User: Here is the target, a DUF3108 domain-containing protein from Massilia: MAEPPPPETEGDVATTRVPNTYRVTPPPSGRIDYRLTRSAPGGAPQDAGQASMAWRSDGNRYTVALDGVLGTLASDGRVDDAGIAPDRARRAVGTGQATTTFDRAAGTIMRAQGGADQLVPGSQDPASLLLQLAGIGLGDARQVKDELEFWVGGAGGAGVERYQVLGPERIETGAGPLDTVRLARMAEHGAPLLELWLAPQHAWMPVQLRLTDADGTVSTQTLAAIAIEAVQEE

And here is the starting nanobody, numbered sequentially: QVQLQESGGGLVQAGGSLRLSCAASGYFSFLYPSGWYRQAPGKEREFVAAINIIGSTEYADSVKGRFTISRDNAKNTVYLQMNSLKPEDTAVYYCAASDGFDDVFDYWGQGTQVTVSS

Here is the predicted structure of the unmutated complex.
């Protein structure tokens, strides 16, 4: 007698309340300076100044700061078995800041505006996610395929973010052409579109970020200069 | 291997202006907290100005309205614009920075002399 074939397995279970974990090797400390451009809907890109990203990691702790298409953000925390593990995320708001706290003892992500969400292994904030993505590439580049999924504690609360891996793309930068892997954040119709270009030759760090707003405005930050701490070889 | 280097000090008459610069080398970034301190002969080092990781600034009461801390991320440089200088501002000025892991400044420059004559 024959059993019916099992139902097709999909990644839906991994993309709901408890995303999969990944092998993560935190990137070496470094900084990236970006040239920022902006185009109005239907318009040509115009120089819009500069953007920056800086990060430190000693294997146990990390910090990251950025100022660019995602706003002015900072994140600090530790490294655990699921990778980059935020303790605190900060975003500039007017002349002050909003803070999201990852309380691992309580198992909660505390929103700046009040309220809490569940904290699960591998939870990220919008800034730490850039280090987590780099760490996934460094941990095992074969993981950077198909779709990546994260629990992300943002300003409005925590939720699942999914990133489609669109594949290799060679881009022009201020430091010359680079081979990258392009990712796009999946979003509802009308929501902002975020795209990331990770460069394997630069520790899988995002050398280009592009944000397309709902009104069609496109802001792009592209590598102008990069410095990464040299890793001692044994 | 963080190295901080101040420049822009010198001799200036009271009422004048100077702009101090502090550059960092390597992978260090002034997106992390940094600041300026000063030390006059025979006195303790005192806080002058700071800028935090989110870009908010703080000043000692004695310099508010006259001094401005700023940073240029593209040049990886932090500045102290000093206006309406007084003889009491005479000191060695030090750039200081955090590595982001604790609440104290762990990295210090060698200092640059500012002398304000009456």
């Amino acid at each position: 007698m024959a059993e019916p074939p099992p139902p097709e397995t999909e990644g839906d279970v991994a993309t709901t309340r408890v995303p999969n974990t990944y092998r993560v090797t935190p990137p070496p400390s470094g900084r990236i300076d970006y040239r920022l451009t902006r185009s109005a809907p239907g318009g040509a890109p115009q120089d819009a100044g500069q953007a920056s990203m800086a990060w430190r990691s000693d294997g146990n702790r990390y910090t990251v700061a950025l100022d660019g298409v995602l706003g002015t953000l900072a994140s600090d925390g530790r490294v655990d078995d699921a990778g980059i593990a935020p303790d605190r995320a900060r975003r500039a708001v007017g002349t002050g800041q909003a803070t999201t706290t990852f309380d691992r003892a309580a198992g909660t992500i505390m929103r700046a505006q009040g309220g809490a969400d569940q904290l699960v292994p591998g939870s990220q904030d919008p800034a730490s996610l850039l280090l987590q993505l780099a760490g996934i590439g460094l941990g095992d580049a074969r993981q950077v395929k198909d779709e990546l999924e994260f629990w992300v504690g943002g300003a409005g609360g925590a939720g699942v973010e999914r990133y489609q891996v669109l594949g290799p793309e060679r881009i022009e930068t201020g430091a010359g052409p680079l081979d990258t892997v392009r990712l796009a954040r999946m979003a509802e119709h009308g929501a902002p579109l975020l795209e990331l270009w990770l460069a394997p030759q630069h520790a899988w760090m995002p050398v280009q970020l592009r944000l397309t707003d709902a009104d069609g405005t496109v802001s792009t930050q592209t590598l102008a200069a990069i410095a990464i701490e040299a890793v001692q070889e044994e | 291997q963080v190295q901080l280097q101040e420049s822009g000090g010198g001799l200036v008459q009271a009422g004048g202006s100077l702009r101090l610069s502090c550059a960092a080398s390597g992978y260090f970034s002034f997106l992390y907290p940094s600041g300026w301190y000063r030390q006059a002969p025979g006195k303790e080092r005192e806080f002058v100005a700071a800028i935090n990781i989110i870009g908010s600034t703080e000043y000692a009461d004695s310099v508010k309205g006259r001094f401005t801390i700023s940073r240029d991320n593209a040049k990886n440089t932090v500045y102290l614009q000093m206006n309406s200088l007084k003889p009491e501002d005479t000191a060695v000025y030090y750039c200081a920075a955090s590595d982001g892991f604790d609440d104290v400044f762990d990295y210090w420059g060698q200092g640059t002399q500012v002398t304000v004559s009456s």

Where do they meet?

Advisor: The site is mostly beta strands, with a few loop residues. The binder's CDR1 lies near target R31, R56 and T63, its CDR2 near target A74 and R90, and its CDR3 beside target R56. All structures and outcomes here are computed, not measured. Each step changes the binder and is compared with the incumbent, the best design so far.

User: What does Y27D/I54G do?

Advisor: It ranks far lower, with no reliable pose, so the starting design stays. Binder Y27 lies against target S29, G30, R56, A227 and E229, and binder I54 against target L73, R90 and A92. Losing that bulk, or placing an acid near E229, may be responsible.

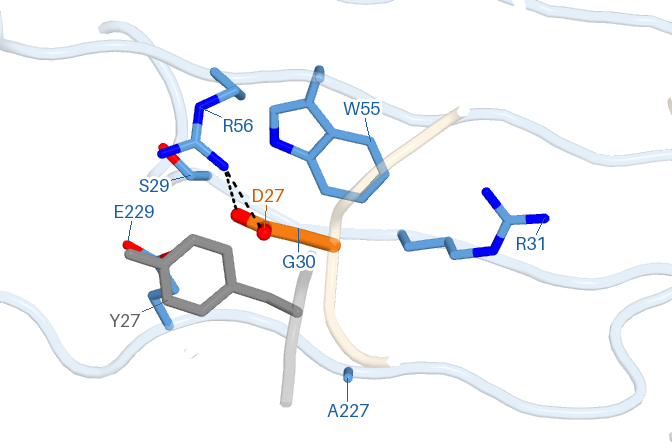
Y27D near target S29, A227 and E229, with the old side chain gray, the new one orange and target residues blue. Each close-up shows one of several predicted models, with close polar atoms joined by dashes; some don't hold up in repeat predictions, and the text doesn't count them.

User: And L31T?

Advisor: The modelled interaction gets weaker. The leucine covers target S52, M53, A54 and A65, while threonine reaches only A65. This patch probably suits a longer hydrophobic side chain.

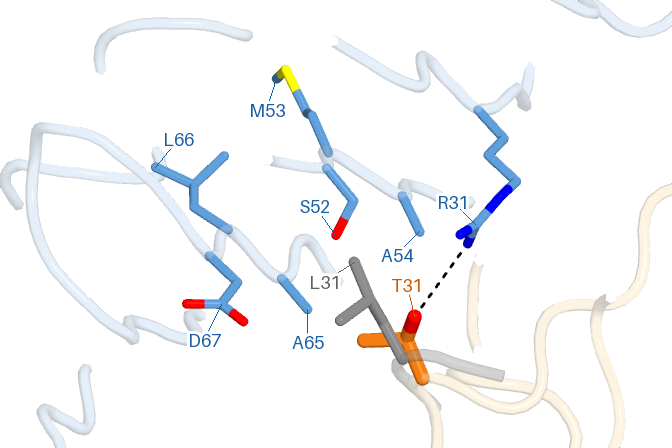
L31T near target S52, A54 and A65.

User: What about Y27F/Y32P/D99R/F101E?

Advisor: The calculation strongly disfavors it and finds no dependable pose. Proline cannot make binder Y32's hydrogen bonds to the target strand around A54 to R56, arginine would face target R56, and glutamate removes an aromatic contact. No single change can be blamed.

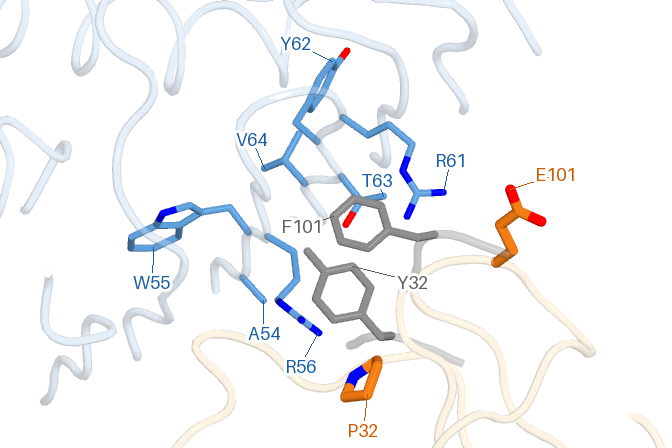
F101E and Y32P overlaid on the earlier pose, near target W55, R56 and T63.

User: How does I54S fare?

Advisor: It is superior by the score and becomes the incumbent. Isoleucine rests on target L73, R90 and A92; serine keeps A92 and hydrogen-bonds to the backbone of target T95 and G96. The pose shifts, bringing binder L31 onto target T72 and binder Y32 onto target A74. A small polar group seems to suit this loop.

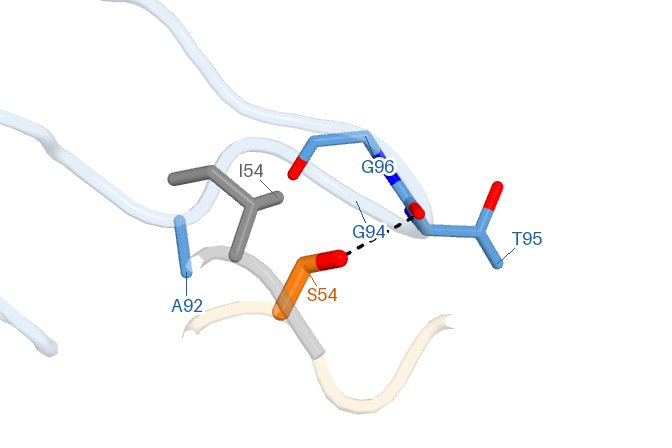
I54S near target A92, T95 and G96, with the old binder overlaid on the new pose.

User: What happens with Y27L/S56T?

Advisor: The pair is predicted to destabilize the complex. Both positions keep their partners, but the pose shifts, and binder L31 and Y32 lose target T72 and A74, respectively. That may be the cost, though which change causes it is unclear.

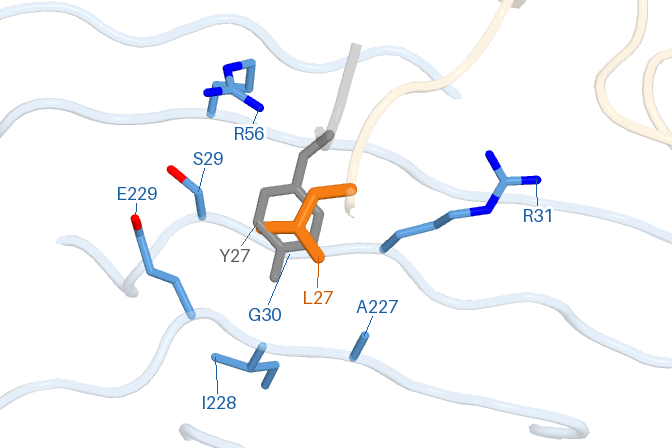
Y27L near target S29, A227 and E229.

User: And Y27F/N52D?

Advisor: This ranks far higher and takes over as incumbent. Phenylalanine keeps the tyrosine's partners and adds target R31, while binder D52 only grazes target Q97. Binder F101 also gains target A74 and a backbone hydrogen bond to target D76. The credit belongs to the pair.

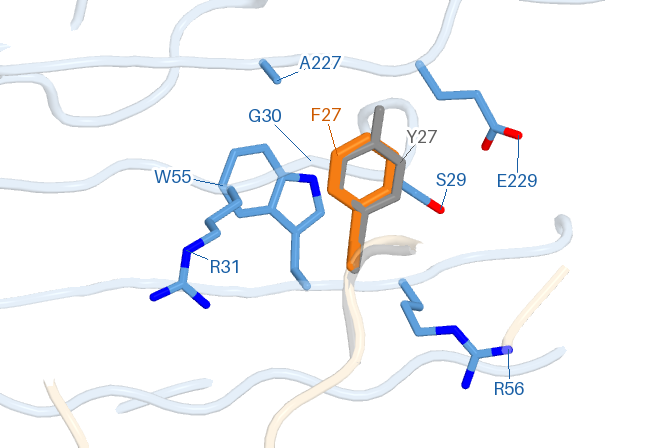
Y27F near target G30, R31 and E229.

User: What does I53L/D99E do?

Advisor: It is inferior by the score. Leucine gains target R91 but gives up L73, A74 and Q97, and glutamate loses the aspartate's salt bridge to target R56. The hydrogen bond to target D76 also goes. Any of these losses could matter.

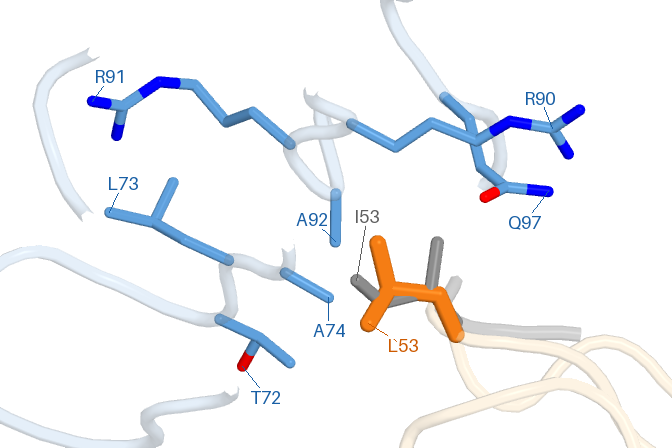
I53L near target T72, A74 and R90.

User: What about F27Y/S34M/I53V/S54L?

Advisor: The modelled interaction gets much weaker. In a shifted pose, tyrosine holds only target A227 and E229, and valine only target A74. Leucine leaves the target's T95 loop for the patch binder I53 had occupied. Binder position 34 makes no lasting contact either way.

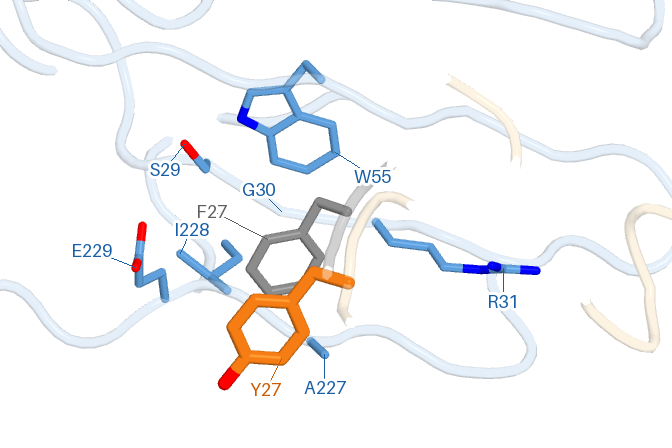
F27Y near target R31, A227 and E229.

User: How does I53F/D102Y fare?

Advisor: It ranks far lower. Phenylalanine keeps the isoleucine's partners and adds target R91 and A92, while position 102 stays peripheral. However, binder S54 loses target A92, and the bond to target D76 disappears. The ring may crowd its neighbors, though it is not tested alone.

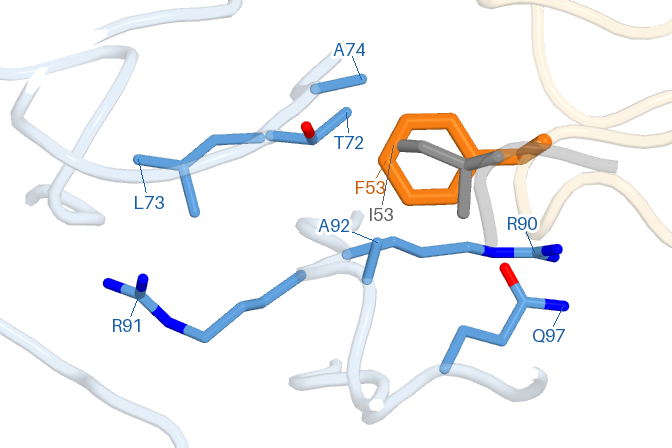
I53F near target R90, R91 and A92.

User: And F28M/G100L?

Advisor: The calculation disfavors it. Binder position 28 hardly reaches the target with either residue. Leucine presses against target D76, which glycine only brushes, and binder F101 loses its hydrogen bond there. A greasy group may be a poor neighbor for that acid.

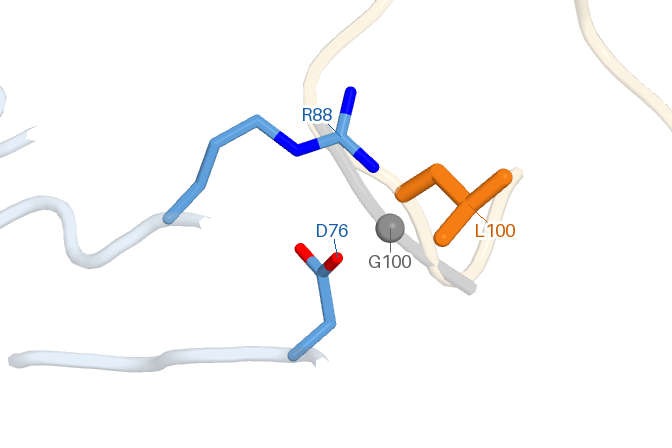
G100L near target D76 and R88.

User: What happens with just F27Y/S54L?

Advisor: It is predicted to destabilize the complex greatly, even without the changes at 34 and 53. Tyrosine gains a hydrogen bond to target E229 but loses target R31. Leucine cannot make serine's bond to the target T95 backbone and moves to target T72, L73 and Q97 as the pose shifts.

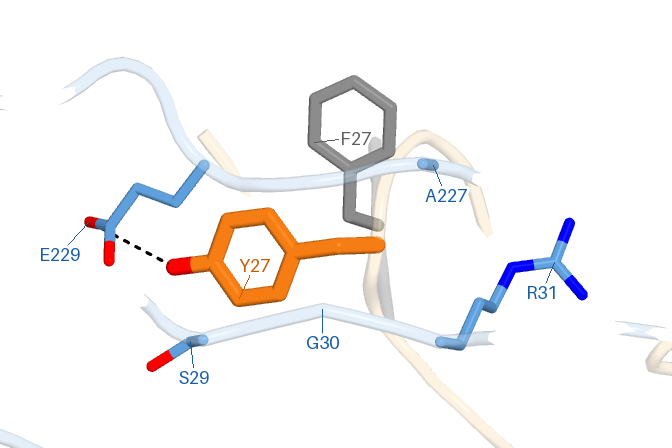
F27Y near target R31 and E229, with the old binder overlaid on the new pose.

User: What about G26S/F28Y/D99E/F101L?

Advisor: The calculation favors it, making it the incumbent. Binder S26 adds a backbone hydrogen bond to target R56, E99 keeps the salt bridge there this time, and Y28 remains marginal. Leucine retains phenylalanine's partners, adds target S75 and A89, and bonds through its backbone to target R90 as well as D76. Binder D103 also gains a salt bridge to R90. These new contacts plausibly explain the gain, but no change is isolated.

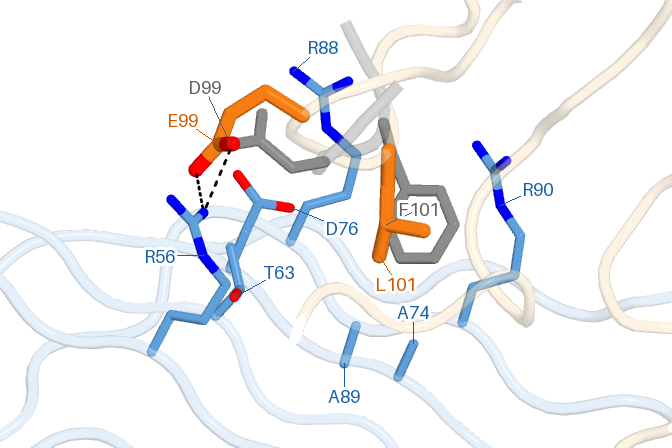
F101L and D99E near target R56, D76 and R90.

User: How does S26A/Y28R/S29Y/S56Y fare?

Advisor: It is far inferior by the score, and no trustworthy pose emerges. In the incumbent, binder S26 bonds to target R56 and binder S56 to the target T95 backbone, while positions 28 and 29 only skim the surface. The larger side chains may not fit, or arginine may repel target R56.

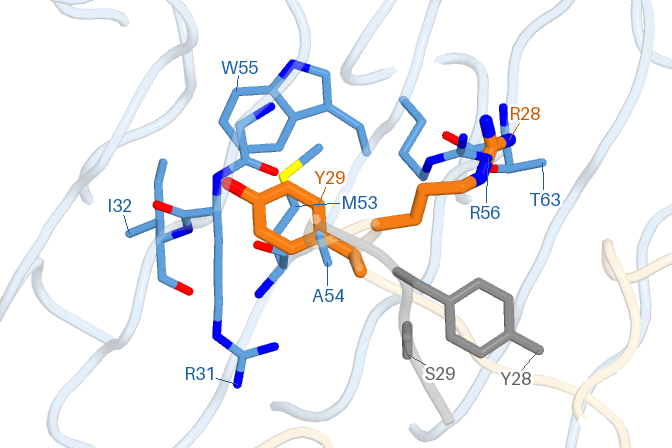
S29Y and Y28R overlaid on the earlier pose, near target R31, A54 and R56.

User: And P33L/D52N?

Advisor: It ranks far lower, again without a credible pose. Binder P33 and D52 only graze target R90 and Q97, respectively, so direct contacts do not explain this. Loop shape or the lost charge might.

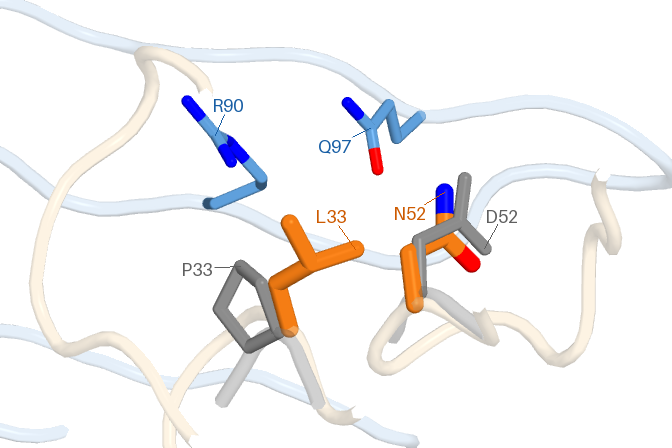
D52N and P33L overlaid on the earlier pose, near target R90 and Q97.

User: What does L101Y do?

Advisor: The modelled interaction gets much weaker. The binder adopts a different pose, and tyrosine touches only target D87, abandoning leucine's patch from target A74 to R90. Since phenylalanine fits there in earlier designs, the added hydroxyl may be the problem.

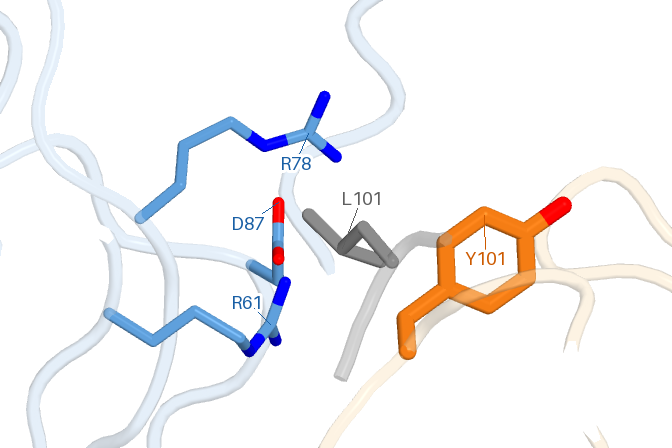
L101Y near target R61, R78 and D87, with the old binder overlaid on the new pose.

User: What about S54Y?

Advisor: It is disfavored by the calculation. Tyrosine keeps target A92 and gains T72 and a hydrogen bond to Q97, but leaves T95 and G96. The pose shifts, and binder F27 loses target S29 and G30. Bulk here appears to displace the binder.

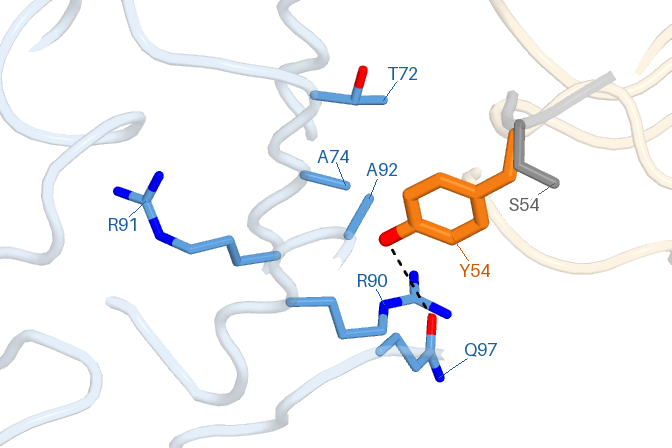
S54Y near target T72, A92 and Q97, with the old binder overlaid on the new pose.

User: Which design is best overall?

Advisor: The incumbent carrying G26S/Y27F/F28Y/N52D/I54S/D99E/F101L ranks far higher than the start, with a confidently predicted interface. Its sequence is: QVQLQESGGGLVQAGGSLRLSCAASSFYSFLYPSGWYRQAPGKEREFVAAIDISGSTEYADSVKGRFTISRDNAKNTVYLQMNSLKPEDTAVYYCAASEGLDDVFDYWGQGTQVTVSS

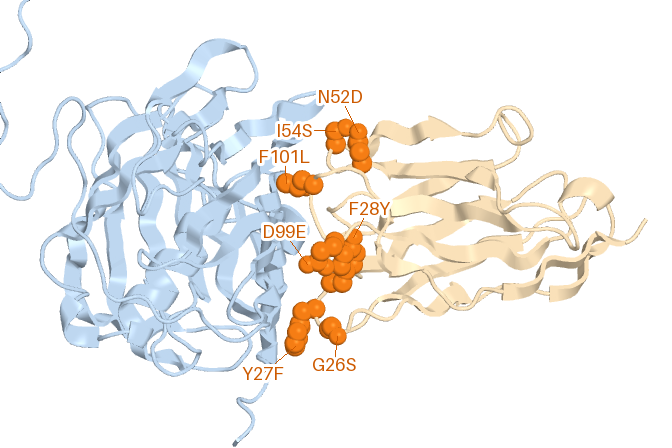
The final complex, with the target pale blue, the binder pale orange and side chains differing from the start as orange spheres.

User: What does this target want from a binder?

Advisor: The predictions favor hydrophobic side chains against its strands: binder F27 by target R31 and A227, L31 by target A65 and T72, I53 by target A74 and R90, and L101 by target A74 and R88 to R90. Binder Y32 adds packing and hydrogen bonds to the target backbone. Small polar residues at binder 54 and 56 suit the target's T95 loop, and acids at binder 99 and 103 pair with target R56 and R90. Several of these preferences rest on combined changes or on contacts alone.

The predictions disfavor threonine at binder 31, bulk at 54 and tyrosine at 101. More tentatively, they argue against replacing binder I53, disturbing the P33 and D52 pair, or losing the backbone hydrogen bond to target D76.